# Fitting a minibinder to a fungal carrier domain

How do you grip a helix whose exposed face mixes greasy side chains with polar ones? Hydrocarbon has to be covered closely, without stranding a charge or a hydroxyl away from water. That is the problem posed by the carrier domain of nonribosomal peptide synthetase 5 from Aspergillus fumigatus. None of these binders has been made or tested, so every structure and binding effect is a prediction.

Target: ERGLGAVESVRRGLSHVLRLPESQILPASSFRHLGGHSLAAVMLVSVLRRMGFGISVAEVLLLDTVENIAAAVVELS

Starting binder, 80 residues: SEEEEEEEEVRRKVKKLEELFEVAFKENPNIPESIRQSIRMALQAAKDDPELLKEAIRLIKAHLKDVFSDEFLDELERIV

Folding the sequences together gives this model.
């Protein structure tokens, strides 16, 4: 359940941060292969927080794919 | 309130960091625009989050130390 809402939020966050159409961002897509780098991860963490999801920069860089990042986010109160 | 004071402090730090980076960009015109914009956007992304700001500066020090002097990087660390 969480994965469906979280996956969409990560896709939208990446679309915003990397300036890519959401249609090019799939669950298996790699943050790094889409052009993500360390400072882009900072921006993604900020965007996801505004959508109500918490994750660290280290987790974004380690987990890399949309689906793995989405599985790790924590809903914020 | 303490929360308002902490938020104001983080914003002041971000503003000071933005100023320092703009001076550094002018002093070293060879810094690629893509790097400049990444730094600007990361600082803005962290403007309300002191822990995220510290992480942004740590990443700059770790990955861009060949772009900036050690003295400049030390000054960034003192601010956050």
């Amino acid at each position: 359940e969480r994965g469906l809402g979280a996956v969409e939020s990560v896709r939208r966050g990446l679309s915003h941060v990397l300036r890519l159409p959401e249609s090019q961002i799939l669950p298996a897509s790699s943050f790094r292969h889409l052009g993500g780098h360390s400072l882009a991860a900072v921006m993604l963490v900020s965007v996801l927080r505004r959508m109500g999801f918490g994750i660290s920069v280290a987790e974004v860089l380690l987990l890399d794919t949309v689906e793995n990042i989405a599985a790790a986010v924590v809903e914020l109160s | 309130s303490e929360e308002e004071e902490e938020e104001e402090e983080v914003r002041r730090k971000v503003k000071k960091l933005e100023e320092l980076f703009e001076v550094a960009f002018k002093e070293n015109p060879n810094i690629p625009e893509s790097i400049r914009q990444s730094i600007r956007m990361a600082l803005q992304a962290a403007k309300d989050d002191p822990e995220l700001l510290k992480e942004a500066i740590r990443l700059i020090k770790a990955h861009l130390k060949d772009v900036f002097s050690d003295e400049f990087l030390d000054e960034l660390e003192r601010i956050v």

The binder meets the target with its second and third helices and the loop between them. Each design mutates the template, meaning the best binder so far, and is compared with it. Mutations are always in the binder.

## The two helices over the target's Leu39 and Val42

What happens to binding when serine 38, which rests on the target's Leu39, changes to asparagine?

Result: Binding probably improves, and this becomes the template. Binder Asn38 packs against target His37, suggesting that the longer polar side chain reaches a neighbor serine misses.

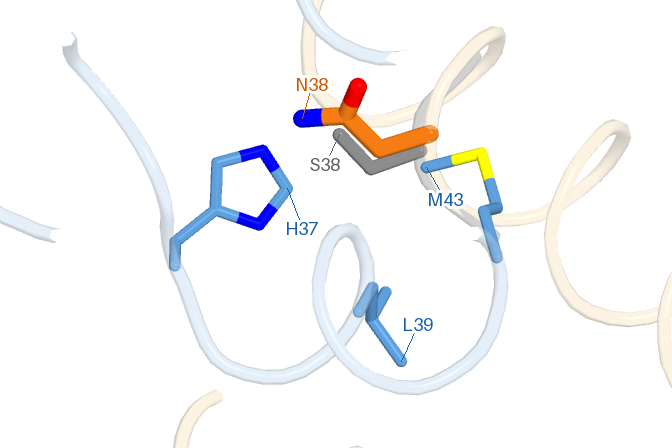
Serine 38 to asparagine near target His37, Leu39 and Met43, with the old side chain gray, the new one orange and target residues blue. Here and below, any dashes link polar atoms that lie close in one sampled model; the discussion ignores those that don't recur across predictions.

How does mutating alanine 42 to isoleucine change binding? The alanine touches target Leu39.

Result: It sharply erodes predicted binding. No reliable binding arrangement emerges, perhaps because a branched side chain crowds a spot suited to a methyl group.

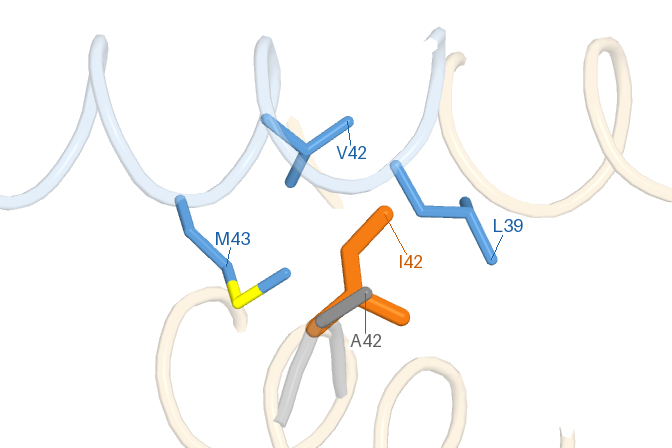
Alanine 42 to isoleucine, overlaid on the earlier pose near target Leu39, Val42 and Met43.

Is there any penalty for leucine 59 to glutamine plus isoleucine 60 to glutamine? The originals contact target Ser38 and Leu39, respectively.

Result: Yes, a heavy predicted penalty, and the binder's placement becomes uncertain. Two amides probably make a poor substitute for hydrocarbon here, though either could be responsible.

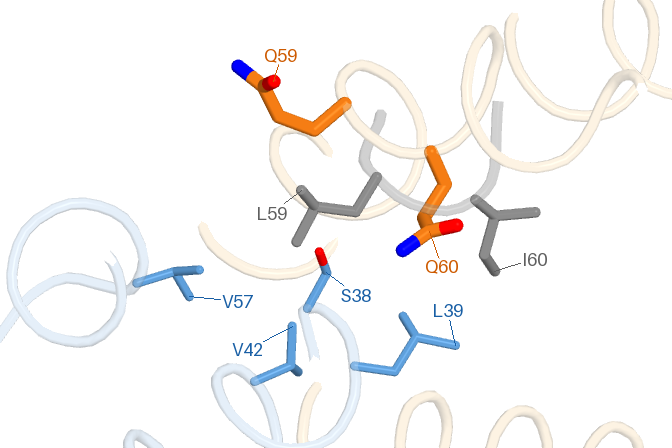
Leucine 59 and isoleucine 60 to glutamine, overlaid on the earlier pose near target Ser38, Leu39 and Val42.

What is alanine 45 to threonine likely to do? This alanine lies against target Met43, and its backbone hydrogen-bonds to target Ser46.

Result: Likely diminish binding greatly. The complex has no dependable geometry. A backbone hydrogen bond needs a close approach, which threonine's branch may obstruct.

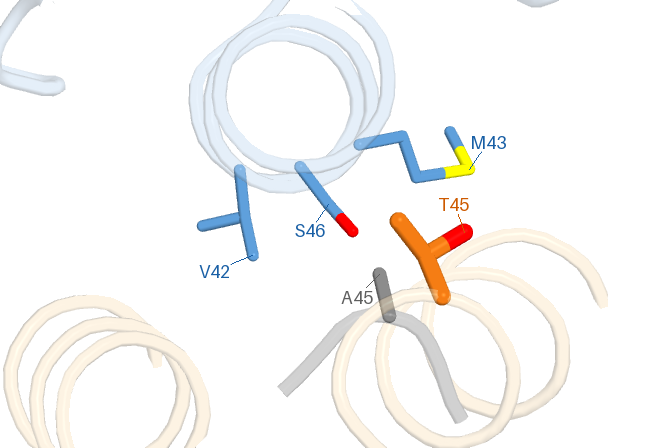
Alanine 45 to threonine beside target Val42, Met43 and Ser46.

Would you keep or drop alanine 45 to serine with alanine 56 to arginine? The first alanine meets target Met43 and Ser46, the second target Val42.

Result: Drop it; predicted binding suffers badly, with no convincing docked structure. Arginine may force a charge against hydrocarbon, but the serine could contribute too.

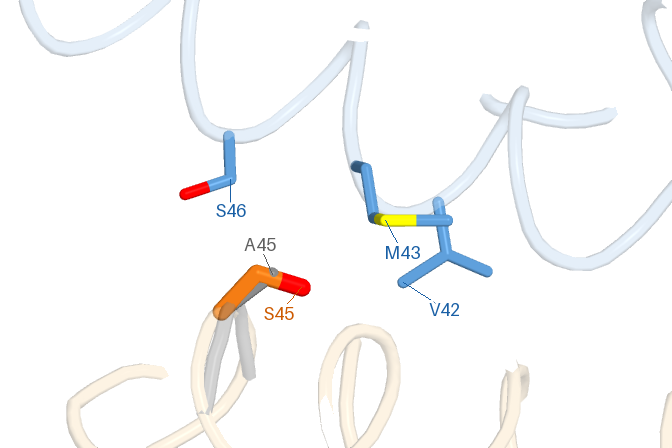
Alanine 45 to serine, overlaid on the earlier pose near target Val42, Met43 and Ser46.

What happens when leucine 59, which leans on target Ser38, changes to valine?

Result: Binding probably improves, giving a new template. Binder Val59 touches both Ser38 and Leu39 of the target. Binder Asn38 also reaches target Leu39, and binder Glu55 gains a hydrogen bond to the backbone of target Val57. The shorter side chain seems to let the surfaces settle together.

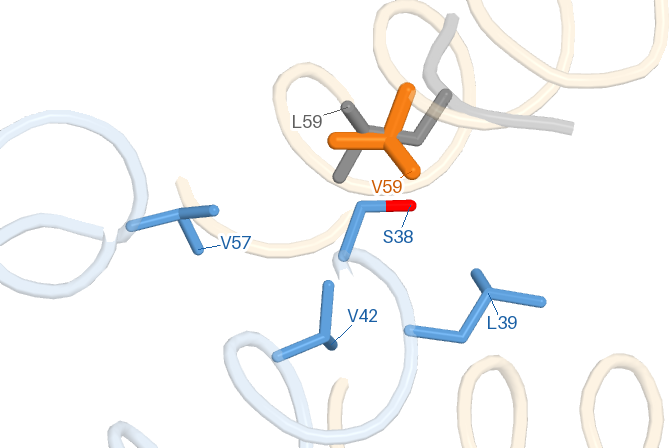
Leucine 59 to valine among target Ser38, Leu39, Val42 and Val57.

## The patch around the target's Ser46

How do isoleucine 39 to leucine and alanine 45 to methionine change binding? The isoleucine only grazes target Leu39, while the alanine sits against target Met43 and Ser46.

Result: They severely erode predicted binding. The new leucine packs on target Leu39 and the methionine on target Met43, Ser46 and Val47, but the binder shifts. Its backbone bond to target Ser46 disappears, as do the contacts of binder Ala42. The methionine may be propping the surfaces apart, although it is not tried alone.

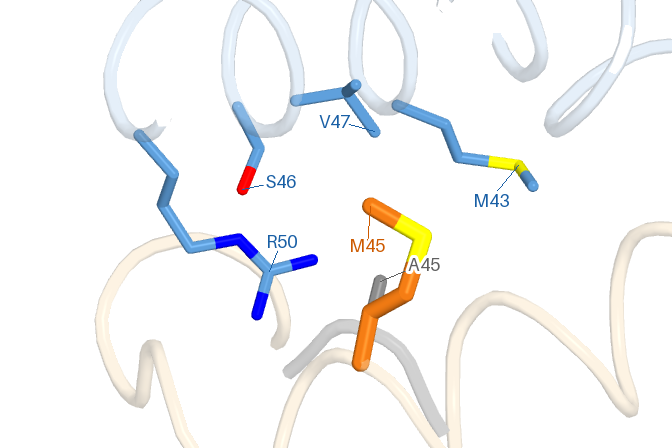
Alanine 45 to methionine near target Met43, Ser46 and Val47, with the old binder overlaid on the new pose.

Any penalty from alanine 45 to proline with isoleucine 60 to phenylalanine? The alanine contacts target Met43 and Ser46, the isoleucine target Leu39.

Result: Yes, a predicted penalty. The binder docks differently, with the proline on target Val57 and Leu61 and the phenylalanine on target Leu62. Proline's constrained backbone or the ring's bulk could disfavor the original fit.

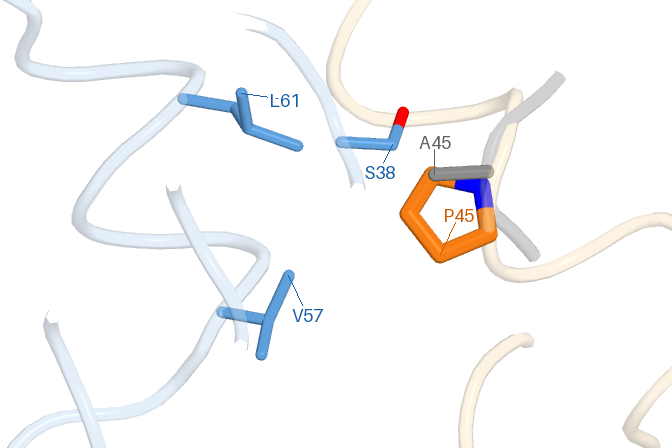
Alanine 45 to proline near target Ser38, Val57 and Leu61, with the old binder overlaid on the new pose.

## The third helix, beside the target's Val42 and Val57

What is glutamate 55 to phenylalanine likely to do? The glutamate lies against target Val57 and hydrogen-bonds to its backbone.

Result: Likely diminish binding a great deal. No trustworthy complex forms in the prediction. A phenyl ring cannot replace that hydrogen bond, which plausibly helps locate the helix.

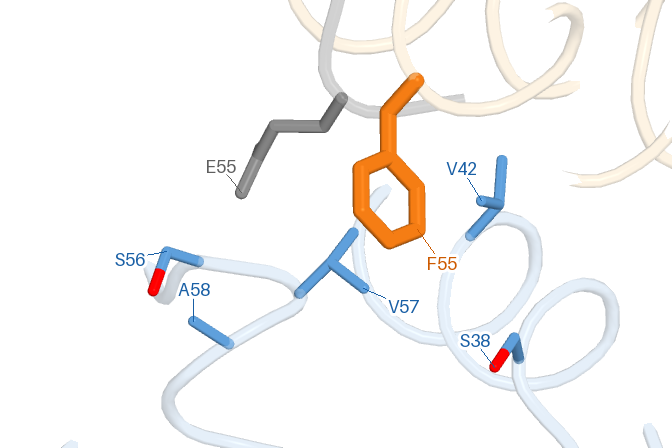
Glutamate 55 to phenylalanine near target Ser56, Val57 and Ala58.

Would you keep or drop alanine 56 to glutamate, at a position facing target Val42?

Result: Drop it; modelled binding is far weaker. The binder adopts another orientation, with the glutamate against target Ala58 and Leu62. Burying a carboxylate against valine probably costs too much lost hydration.

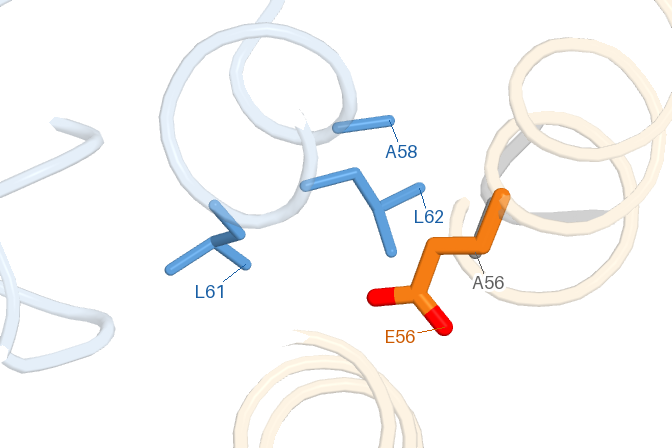
Alanine 56 to glutamate near target Ala58, Leu61 and Leu62, with the old binder overlaid on the new pose.

What happens with leucine 52 to valine and alanine 56 to leucine together? The original leucine covers target Val42, Val45 and Ser46, and the alanine touches target Val42.

Result: Binding probably improves, and both mutations enter the template. Binder Val52 retains only target Ser46, while binder Leu56 brushes target Leu39 and Val42. Binder Ile39, Glu51 and Val59 gain contacts with target Leu39, Arg49 and Val42, respectively, as binder Ala42 and Ala45 lose packing. Moving bulk one turn along the helix may improve the overall fit, but neither mutation can claim the credit alone.

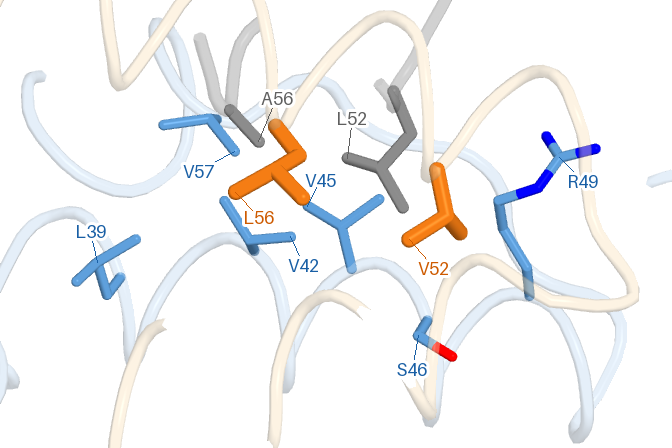
Leucine 52 to valine and alanine 56 to leucine near target Leu39, Val42, Val45 and Ser46.

## The flanks, at the target's Leu39 and Arg49

How do alanine 42 to isoleucine and leucine 64 to isoleucine change binding? The alanine now only skims target Leu39, Val42 and Met43, and the leucine rests on target Leu39.

Result: They greatly erode predicted binding. Binder Ile42 packs against all three, but binder Ile64 nearly loses target Leu39, and binder Glu55 loses its hydrogen bond to target Val57. Added packing in one place apparently comes at the expense of the fit elsewhere.

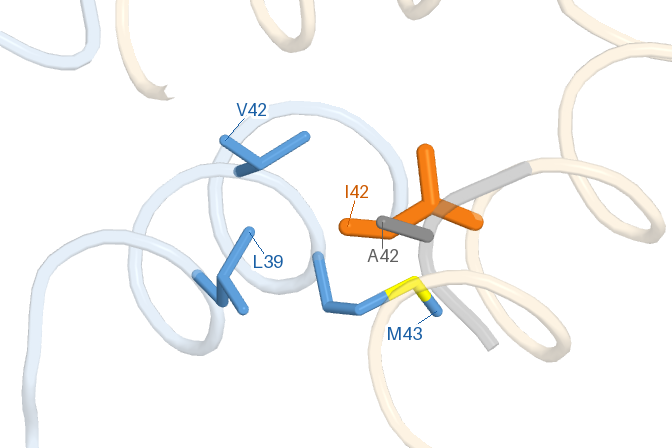
Alanine 42 to isoleucine against target Leu39, Val42 and Met43.

Any penalty from asparagine 38 to serine plus aspartate 49 to tyrosine? The asparagine touches target His37 and Leu39, and the aspartate forms a salt bridge with target Arg49.

Result: Yes, a large predicted penalty, with no well-defined docking. Reverting to serine undoes an earlier gain, and tyrosine lacks the charge for a salt bridge, so both may matter.

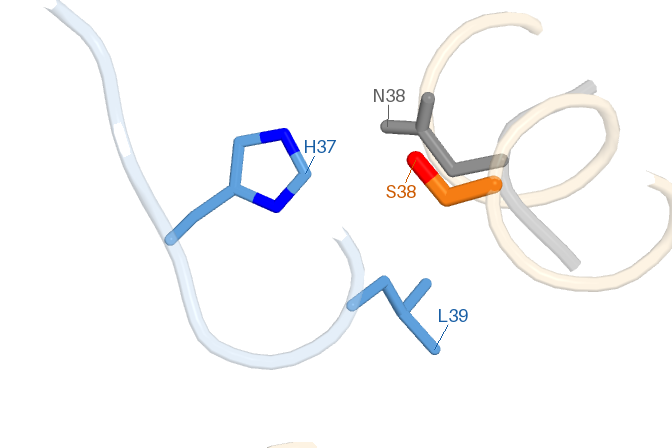
Asparagine 38 to serine, overlaid on the earlier pose near target His37 and Leu39.

What are asparagine 38 to threonine and leucine 64 to isoleucine likely to do? Both originals contact target Leu39, and the asparagine also reaches target His37.

Result: Likely diminish binding sharply. The threonine keeps target Leu39 but misses His37, while the isoleucine makes only glancing contact with target Leu39. Both branch close to the backbone and may lack the necessary reach.

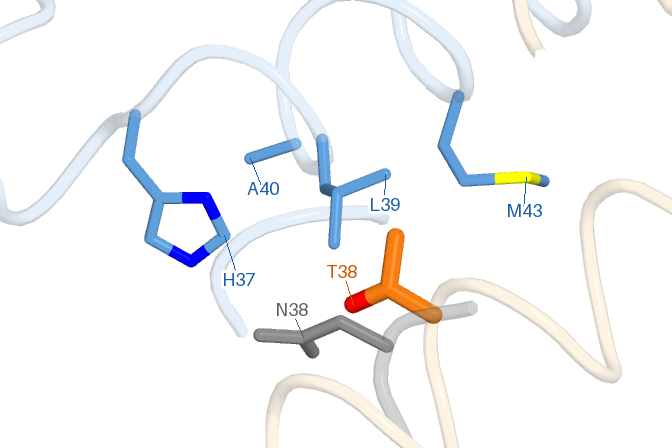
Asparagine 38 to threonine near target His37, Leu39 and Met43.

## The first helix and the rim of the interface

Would you keep or drop glutamate 2 to leucine with glutamate 5 to leucine? Both sit in the first helix, without lasting target contact.

Result: Either way; predicted binding hardly shifts, and the template stands. The leucines also stay clear of the target, which probably explains it. Binder Ile39 loses its contact with target Leu39 at no evident cost.

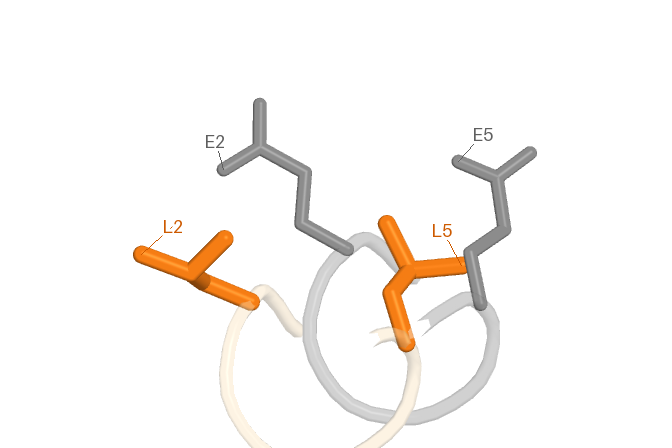
Glutamates 2 and 5 to leucine, with no target residue close enough to draw.

What happens with aspartate 49 to asparagine and valine 59 to isoleucine? The aspartate pairs with target Arg49, and the valine nestles among target Ser38, Leu39, Val42 and Val57.

Result: Binding probably deteriorates severely, and the binder finds no secure placement. Asparagine preserves the shape but removes the charge, while isoleucine adds a carbon to a snug spot. Either could explain the loss.

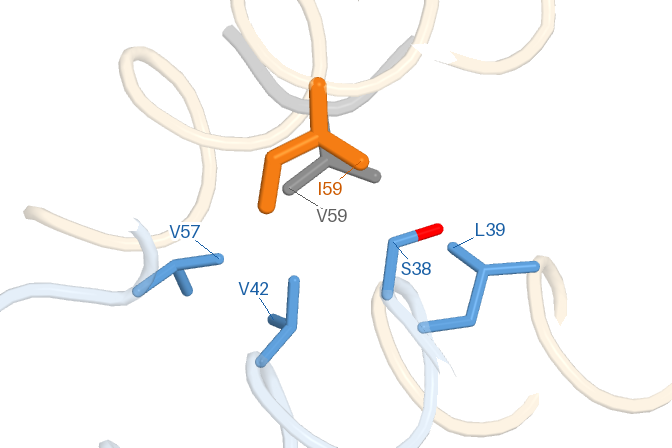
Valine 59 to isoleucine, overlaid on the earlier pose among target Ser38, Leu39, Val42 and Val57.

How do alanine 42 to valine and leucine 64 to isoleucine change binding? The alanine lightly touches target Leu39, Val42 and Met43, and the leucine contacts target Leu39.

Result: They deeply erode predicted binding. The binder relocates, putting the valine on target Leu61 and Leu62 and the isoleucine on target Leu62. Crowding at binder position 42 is again plausible, though the isoleucine's share remains unknown.

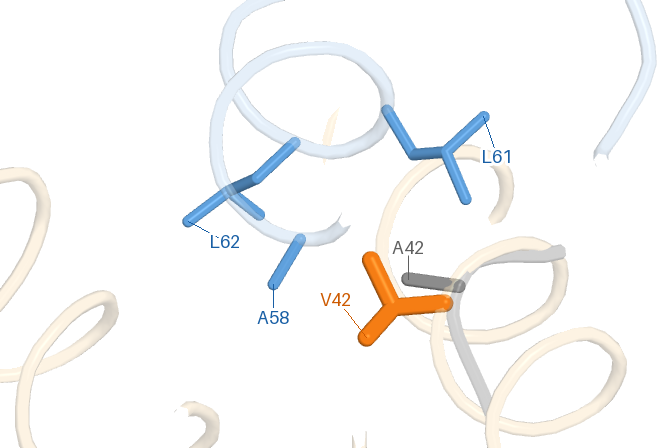
Alanine 42 to valine near target Ala58, Leu61 and Leu62, with the old binder overlaid on the new pose.

Any penalty from proline 50 to alanine with glutamate 55 to glutamine? The proline starts the third helix and has no stable target contact. The glutamate touches target Ser56 and Val57, hydrogen-bonding to the latter's backbone.

Result: None; it's a predicted bonus, and both are carried forward. Binder Gln55 keeps the hydrogen bond and the contact with target Ser56. Binder Ala50 stays off the target, yet binder Ala45 regains its packing on target Met43 and its backbone bond to Ser46. A neutral amide may be cheaper to bury, or removing proline may relax the adjoining loop.

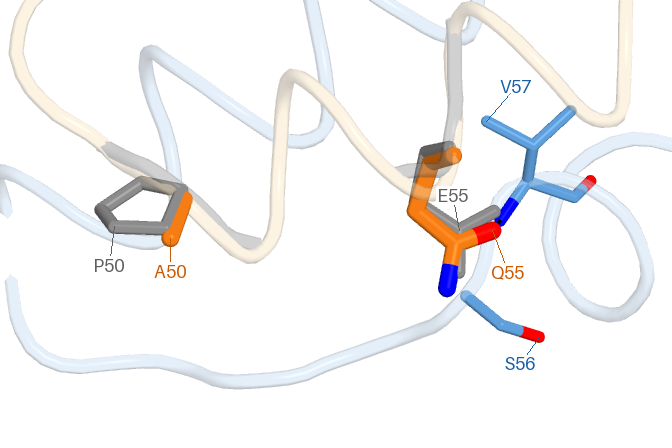
Glutamate 55 to glutamine and proline 50 to alanine, with target Ser56 and Val57.

## The whole interface

That last design is the best overall, with a confidently modelled interface and far better predicted binding than the start. It carries Asn38, Ala50, Val52, Gln55, Leu56 and Val59.

Final binder: SEEEEEEEEVRRKVKKLEELFEVAFKENPNIPESIRQNIRMALQAAKDDAEVLKQLIRVIKAHLKDVFSDEFLDELERIV

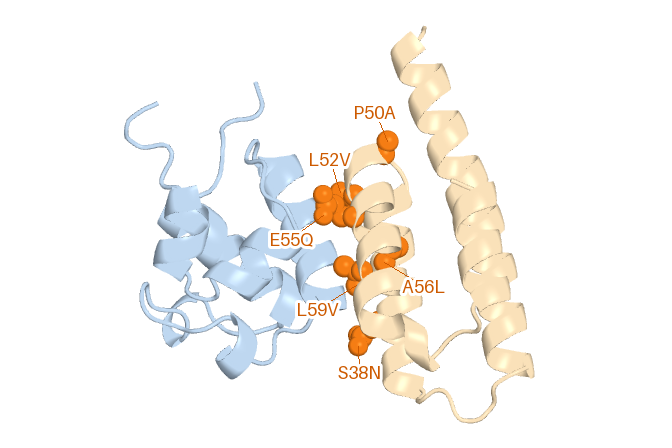
The final complex, with the target pale blue, the binder pale orange and side chains that differ from the start as orange spheres.

The predictions favor a closely fitted nonpolar center. Binder Val59 and Leu56 cover target Val42, with the valine also reaching target Ser38, Leu39 and Val57. Binder Met41 meets target Met43, Val52 meets target Ser46, and Leu64 meets target Leu39. Alanine is favored at binder positions 42 and 45, where the helix appears to need a close approach.

Around that center, they favor polar partners: binder Asn38 beside target His37, a negative Asp49 for target Arg49, and Gln55 hydrogen-bonding to the backbone of target Val57. Binder Glu51 and His63 add contacts with target Arg49 and Ser38, respectively.

The changes to avoid, by these predictions, are extra bulk at binder positions 42 and 45, charge at 56 and a phenyl ring at 55. Removing the charge at 49, putting glutamine at 59 and 60, or using isoleucine at 64 also looks risky, though those appear only in combinations.